# Shaping a minibinder for a TetR/AcrR family regulator

The target is a bacterial transcriptional regulator of the TetR/AcrR family. Its site is a helical surface, lying mainly between Gln and Ala side chains and a few charged neighbours.

Target sequence: MASRKEQKRMTREAILDAALEEFEEVGFEDATLRSIAGRADISAGSIIHHFGDKRQLLHAALFADLEETMAAALEAPGEGPLVEQLMQLTRVVFGYYRRRPDLSRTLLKESLFAEPPWAQRFAGQVAQIHAKIAQLAQGAIERGELRADTDIALLGMSYFSFFYFALISWVQGAYEHPVALVERQLIQHLDGLRP

Starting minibinder, 91 residues: GKLNKLLVKLMPDPPPQYQEQFEDLMEKAEDLEDDLDDDDDDDDDDDDDDIDEVIEQAQELAQKLIEDGVGMAPMFVIFYLIAILKSRRSR

Predicted structure:
């Protein structure tokens, strides 16, 4: 039998999954705590107890879903040139947004501009990806693909500049092929860092 | 070793309120790196347990940094260490 702590964690996960399904299906404005509770087979009072209100539930659901996506992205890079490693990570994260096209604008806005404590929690997720990119770049230096004096932290910041420009542009309908755009930016950028 | 030199380069002066925690973690990571680079290549589960213990300590510090809103640079360094340690697990 699951411990009390494990049972509470399983209930929280069920609520978050139900929330994302409902938000994607009917949109944030039309979703209600009652409809989410019905989907999760619990009371709306239980959702209020765990999360407070619908916006807090959205942040918690988005954070949890991004944790899953980030875990996949961190594991995605295999062997090969740095550009290929970075594009494997990129495709996983863009895949997340593409699977939720009706919610993607809200998800991007809330992840970027949330208030505390969610601001710090999303910043932690970004820091994890940034550190992974730096690790991959250090490996590329060691393989002789990049100059020895490459600033690996700055390279990660440059990646995020390309990534967010492409994602924002795609969400706003200004650019159709964001993953291809990131790849072209990376190829040009990394070519300038060759030994 | 190599890892310690890179971590110091990434953040030469840890935030003062976490300095002991950073120093302890860096020392444990350095000791672990030396053991893993030993010529004895018996990569049994004990090595993974030692790595996982340091990863857990690093994760606890990262969580505290997030809760305290310390800033991106310290978080980046800790997560970089975690990424390196995970890459060193036997597999």
């Amino acid at each position: 039998m699951a411990s009390r702590k494990e049972q509470k964690r399983m209930t929280r996960e069920a609520i978050l999954d139900a929330a994302l399904e409902e938000f994607e299906e009917v949109g944030f404005e039309d979703a209600t705590l009652r409809s989410i509770a019905g989907r999760a087979d619990i009371s709306a009072g239980s959702i209020i107890h765990h999360f407070g209100d619908k916006r807090q539930l959205l942040h918690a659901a988005l954070f949890a879903d991004l944790e899953e996506t980030m875990a996949a992205a961190l594991e995605a890079p295999g062997e090969g040139p740095l550009v290929e490693q970075l594009m494997q990570l990129t495709r996983v994260v863009f895949g997340y947004y593409r699977r939720r096209p009706d919610l993607s604008r809200t998800l991007l806005k809330e992840s970027l501009f949330a208030e505390p404590p969610w601001a710090q929690r999303f910043a932690g997720q970004v820091a994890q990806i940034h550190a992974k990119i730096a690790q991959l770049a250090q490996g590329a230096i060691e393989r002789g693909e990049l100059r020895a004096d490459t600033d690996i932290a700055l390279l990660g910041m440059s990646y995020f500049s390309f990534f967010y420009f492409a994602l924002i542009s795609w969400v706003q309908g200004a650019y159709e092929h964001p993953v291809a755009l990131v790849e072209r930016q990376l190829i040009q950028h990394l070519d300038g860092l060759r030994p | 070793g190599k890892l310690n030199k890179l971590l110091v380069k990434l953040m030469p002066d840890p935030p003062p309120q976490y300095q002991e925690q950073f120093e302890d973690l860096m020392e444990k990571a350095e000791d672990l790196e030396d053991d893993l680079d030993d010529d004895d290549d018996d990569d049994d589960d004990d090595d993974d347990d030692d790595i996982d213990e340091v990863i857990e300590q690093a994760q606890e510090l990262a969580q505290k940094l997030i809760e305290d809103g310390v800033g991106m640079a310290p978080m980046f360094v800790i997560f970089y260490l975690i990424a390196i340690l995970k890459s060193r697990r036997s597999r």

The binder meets target residues from Gln120 to Ala153, chiefly through its fourth helix. All structures and outcomes here come from computation, not from experiment. Every swap is in the binder, and each trial is made on, and compared with, the best design so far.

## Trial 1

What does K2R+M72L do? Binder Lys2 grazes target Glu142, while Met72 rests on the target's Ala123, Val126 and Ala127.

Prediction: The variant binds more weakly, with no reliable pose. Shorter, branched leucine may fit this patch less well than methionine, though the lysine swap could also matter.

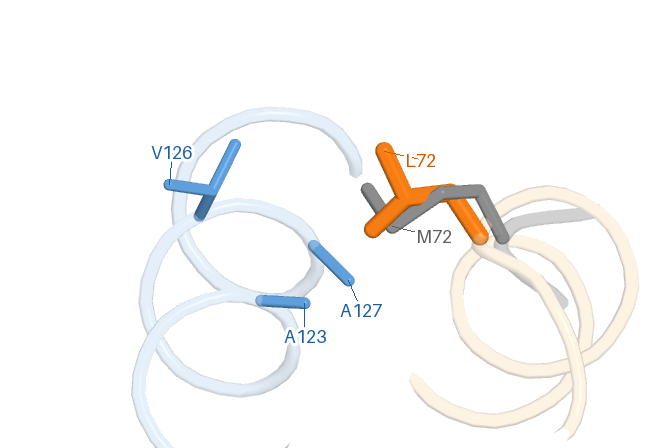
M72L beside target Ala123, Val126 and Ala127, with the old side chain gray, the new one orange and target residues blue. Only one of the repeated predictions is pictured each time, with dashes for its possible hydrogen bonds; the description keeps to bonds found in a majority of the models.

## Trial 2

How does G69D+Y80R fare? The binder's loop residue Gly69 brushes target Gln120, and its Tyr80 lies against target Ala134, Gln135 and Ile152.

Prediction: The modelled interface deteriorates sharply, and the binder's placement becomes uncertain. Arginine brings charge to a largely nonpolar patch, and losing glycine may strain the loop.

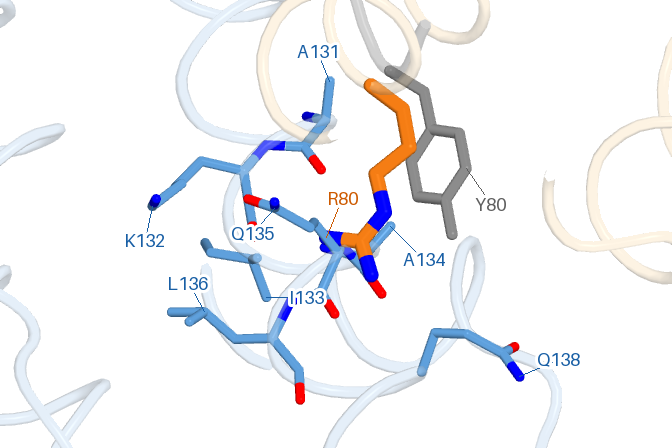
Y80R overlaid on the earlier pose, near target Ala134, Gln135 and Gln138.

## Trial 3

What follows from L6I+M72L+F76L? Binder Leu6 skims target Gln138 and Ile152. Met72 covers the target's Ala123, Val126 and Ala127, and Phe76 its His130, Ala131, Ala134 and Ala153.

Prediction: A large loss, with no dependable pose. Alanines leave room that a broad ring can fill, so leucine at 76 may be too small, although no swap is isolated.

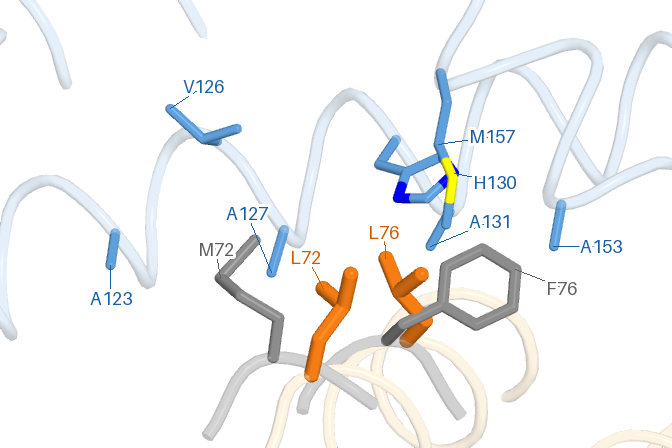
F76L+M72L overlaid on the earlier pose, with target Val126, Ala127, His130 and Ala153.

## Trial 4

What about M72R+F76Y? Binder Met72 sits on the target patch around Val126, and Phe76 between target His130 and three alanines.

Prediction: This is expected to be a much weaker binder, and it cannot be placed with confidence. Both swaps add polar groups to mostly nonpolar contacts, where shedding water may be costly.

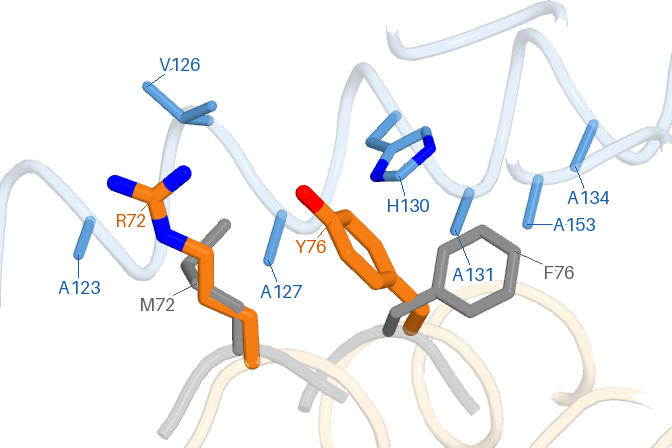
F76Y+M72R overlaid on the earlier pose, with target Val126, His130, Ala131 and Ala134.

## Trial 5

What is the effect of L6A+I66E? Binder Leu6 lightly touches target Gln138 and Ile152, while Ile66, on the third helix, leans on target Gln120, Arg121 and Gly124.

Prediction: The pair is strongly deleterious, leaving the pose unresolved. Nearby Arg121 does not guarantee glutamate a favorable setting, and trimming Leu6 may loosen the binder's own packing.

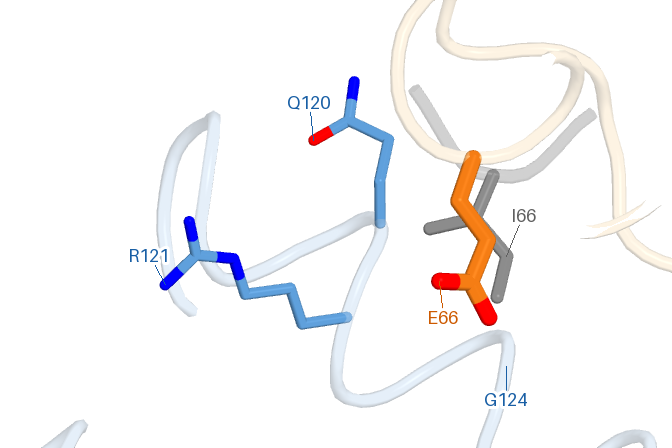
I66E beside target Gln120, Arg121 and Gly124.

## Trial 6

What happens with F79Y+Y80F? Binder Phe79 contacts target Ala127 and Gln128, and Tyr80 contacts target Ala134, Gln135 and Ile152.

Prediction: The design binds more tightly, and both swaps carry forward. Each ring keeps its partners, and binder Met75 gains contact with target Gly124. A hydroxyl may sit more comfortably near polar Gln128 than near Ile152, but the contacts do not show which swap helps.

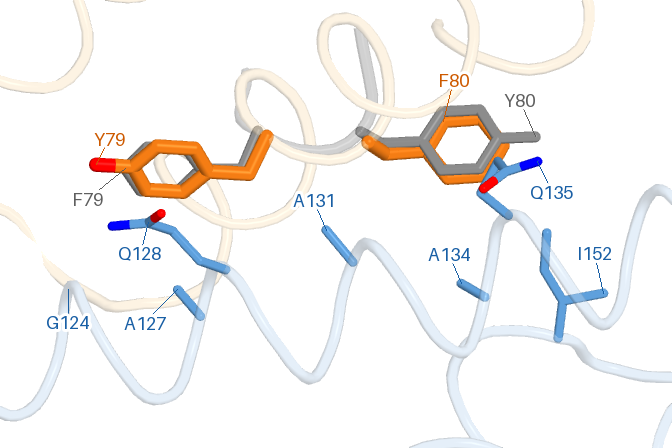
Y80F+F79Y among target Ala127, Gln128, Ala134, Gln135 and Ile152.

## Trial 7

Where does I66Q+G69P+Y79A lead? Binder Ile66 meets target Gln120, Arg121 and Gly124, Gly69 just reaches Gln120, and Tyr79 covers target Ala127 and Gln128.

Prediction: The modelled interface deteriorates greatly, with no trustworthy pose. Alanine removes a broad contact surface and proline restricts the loop, so the loss need not come from glutamine.

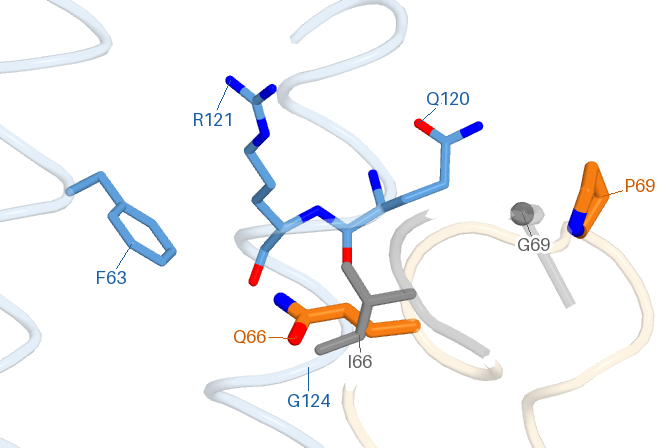
I66Q+G69P overlaid on the earlier pose, near target Gln120, Arg121 and Gly124.

## Trial 8

How does the design respond to L10F+I84R? Binder Leu10 has slight contact with target Ile152 and Ala153, and Ile84 presses on target Gln135.

Prediction: It binds more weakly. Phe10 settles against Ile152 and Ala153, but Arg84 only grazes Gln135, and binder Ile66 loses target Gly124. The added contact apparently fails to repay these losses.

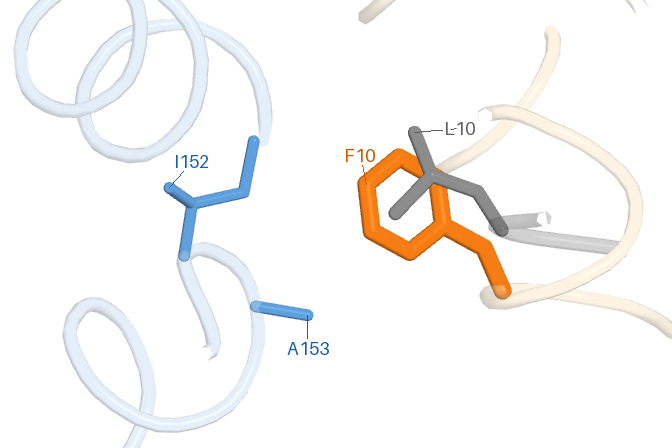
L10F beside target Ile152 and Ala153.

## Trial 9

What comes of L6W+A83L? Binder Leu6 now rests on target Gln138, and Ala83 on target Lys132 and Gln135.

Prediction: A large loss, and the binder has no clear placement. Tryptophan may crowd the first helix, or leucine may be a poor match for two polar neighbours.

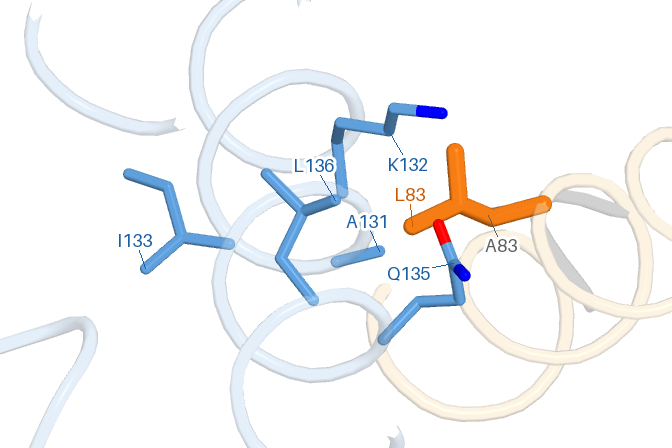
A83L overlaid on the earlier pose, near target Lys132 and Gln135.

## Trial 10

What does I66Q+A83E change? Binder Ile66 lies against target Gln120, Arg121 and Gly124, and Ala83 against target Lys132 and Gln135.

Prediction: The modelled interface improves, and both swaps are kept. Gln66 holds on to Gln120 and Arg121 but lets go of Gly124. Glu83 keeps both neighbours and forms a salt bridge with Lys132. That charge pairing plausibly helps, though its share is not isolated.

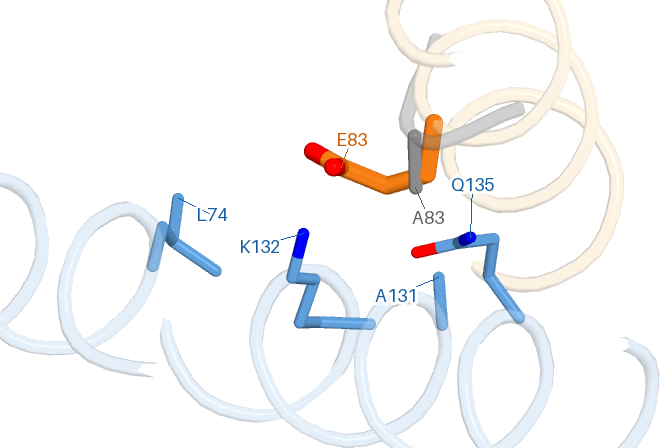
A83E beside target Ala131, Lys132 and Gln135.

## Trial 11

What results from F76R+S87A? Binder Phe76 spans target His130, Ala131, Ala134 and Ala153, while Ser87 brushes target Gln135.

Prediction: The variant is expected to be a weaker binder. Arg76 reaches Ala127 and His130 but loses all three original alanines, and Ala87 still only brushes Gln135. A slender, charged chain probably cannot replace the ring's nonpolar face.

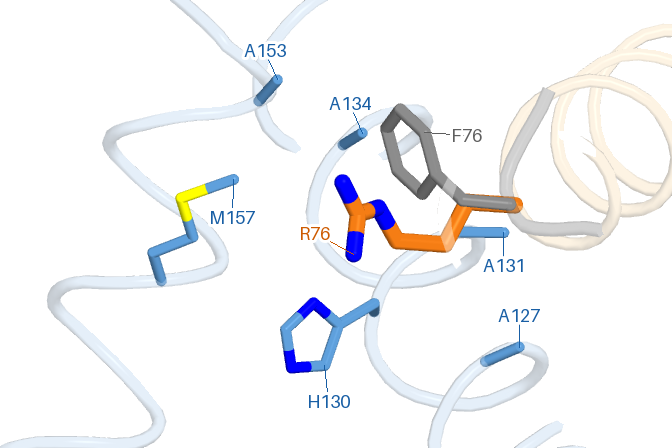
F76R with target Ala127, His130, Ala131, Ala134 and Ala153.

## Trial 12

How does F76G+F80Y turn out? Binder Phe76 fills the space by target His130 and three alanines, and Phe80 lies on target Ala134, Gln135 and Ile152.

Prediction: Binding is far weaker, and no convincing pose emerges. The starting design accommodates tyrosine at 80, so glycine is the likelier cause: it removes the ring and tends to destabilize helices.

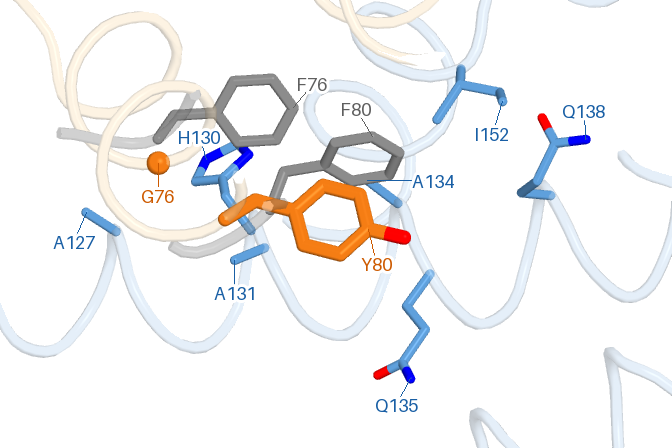
F80Y+F76G with target His130, Ala131, Ala134, Gln135 and Ile152.

## Trial 13

What does Y79F+E83P bring? Binder Tyr79 touches target Ala127 and Gln128, while Glu83 contacts target Gln135 and pairs with Lys132.

Prediction: The combination is severely deleterious, with the pose left in doubt. Phenylalanine works at 79 in the starting design, so suspicion falls on proline, which cannot make the salt bridge and disrupts helical hydrogen bonding.

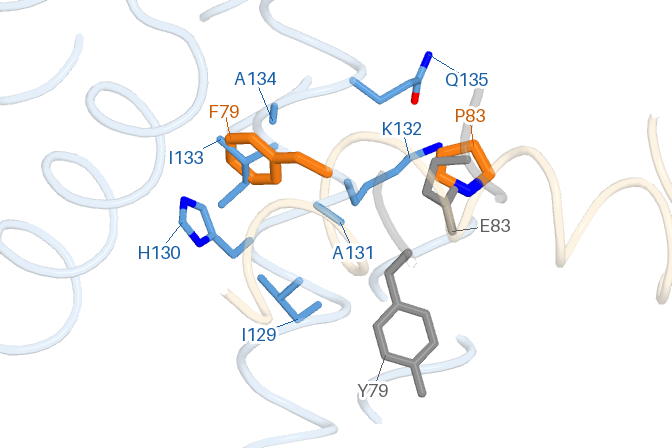
Y79F+E83P overlaid on the earlier pose, near target Ala131, Lys132 and Gln135.

## Trial 14

What happens under Q19K+E53D+Y79N? Binder Gln19 and Glu53 make no lasting contact with the target, whereas Tyr79 lies across target Ala127 and Gln128.

Prediction: A loss. Lys19 and Asp53 also lack steady contacts, and Asn79 keeps Gln128 but loses Ala127. Asparagine is probably too small to cover both, though the other swaps could affect the fold.

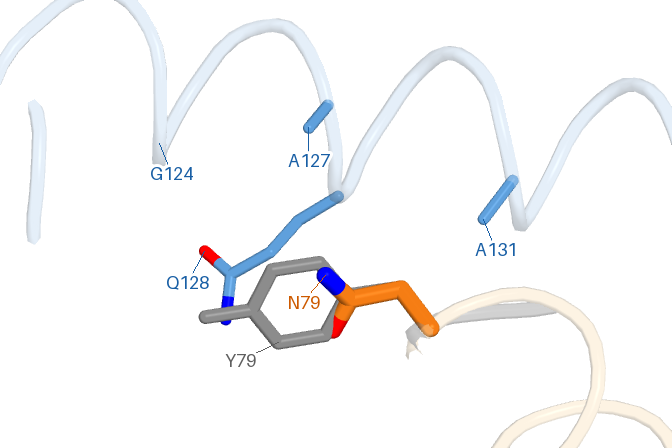
Y79N beside target Ala127 and Gln128.

## Trial 15

How does M72Y+M75L+R88K fare? Binder Met72 rests on target Ala123, Val126 and Ala127, Met75 meets target Gly124, and Arg88 has no steady partner.

Prediction: The design binds more tightly, and all three swaps stay. Tyr72 gives up Ala123, keeps Val126 and Ala127, and hydrogen-bonds to target His130. Leu75 only skims Gly124 and Ala127, and Lys88 remains free of steady contact. Binder Gln66 also gains a hydrogen bond to the backbone of target Gln120. The two new bonds may explain the gain, but no single swap can be credited.

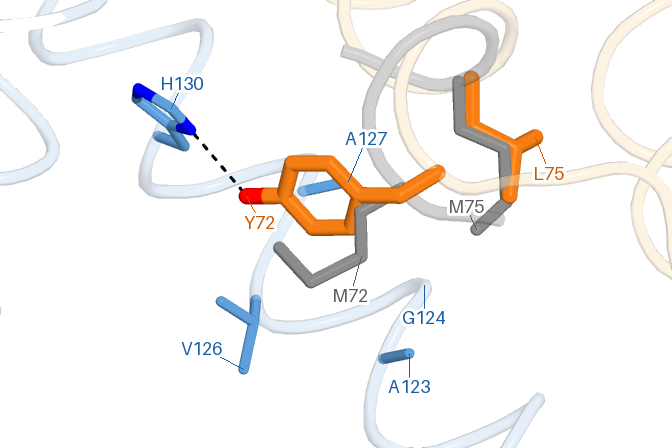
M72Y+M75L with target Gly124, Val126, Ala127 and His130.

## The best design

The design from trial 15 is the best overall, carrying I66Q+M72Y+M75L+F79Y+Y80F+A83E+R88K. It is predicted to bind far more tightly than the start, with a confidently modelled interface.

Its sequence: GKLNKLLVKLMPDPPPQYQEQFEDLMEKAEDLEDDLDDDDDDDDDDDDDDIDEVIEQAQELAQKLQEDGVGYAPLFVIYFLIEILKSKRSR

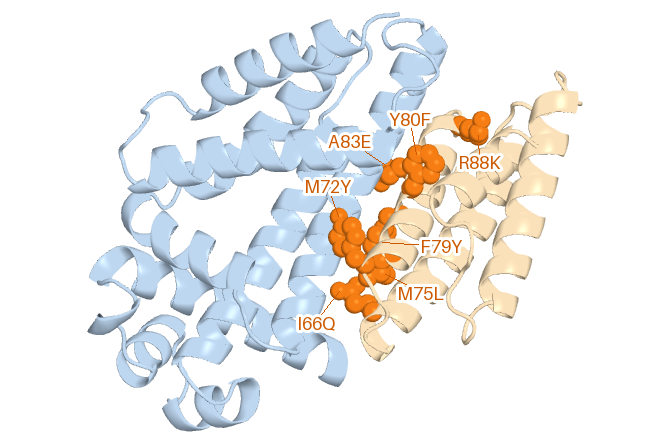
The whole final complex, with the target pale blue, the binder pale orange and side chains that differ from the start as orange spheres.

## What does this target want from a binder?

The predictions favor a helix that lays aromatic rings across the target's alanine-rich surface. Binder Phe76 covers target His130, Ala131, Ala134 and Ala153, and every variant replacing it fares worse. Tyr79 spans target Ala127 and Gln128, while Phe80 meets Ala134, Gln135 and Ile152. Tyr72 combines packing on target Val126 and Ala127 with a hydrogen bond to His130.

Around these rings, the models favor matched polar groups: binder Glu83 for target Lys132, and neutral Gln66 for the Gln120 backbone. Binder Leu6 and Ile84 add aliphatic packing on target Gln138 and Gln135.

The predictions argue against arginine at binder positions 72, 76, 80 and 84, small side chains at 76 and 79, proline within the contact helix, and replacing Gly69 or Leu6. Since every trial combines swaps, these preferences remain inferences.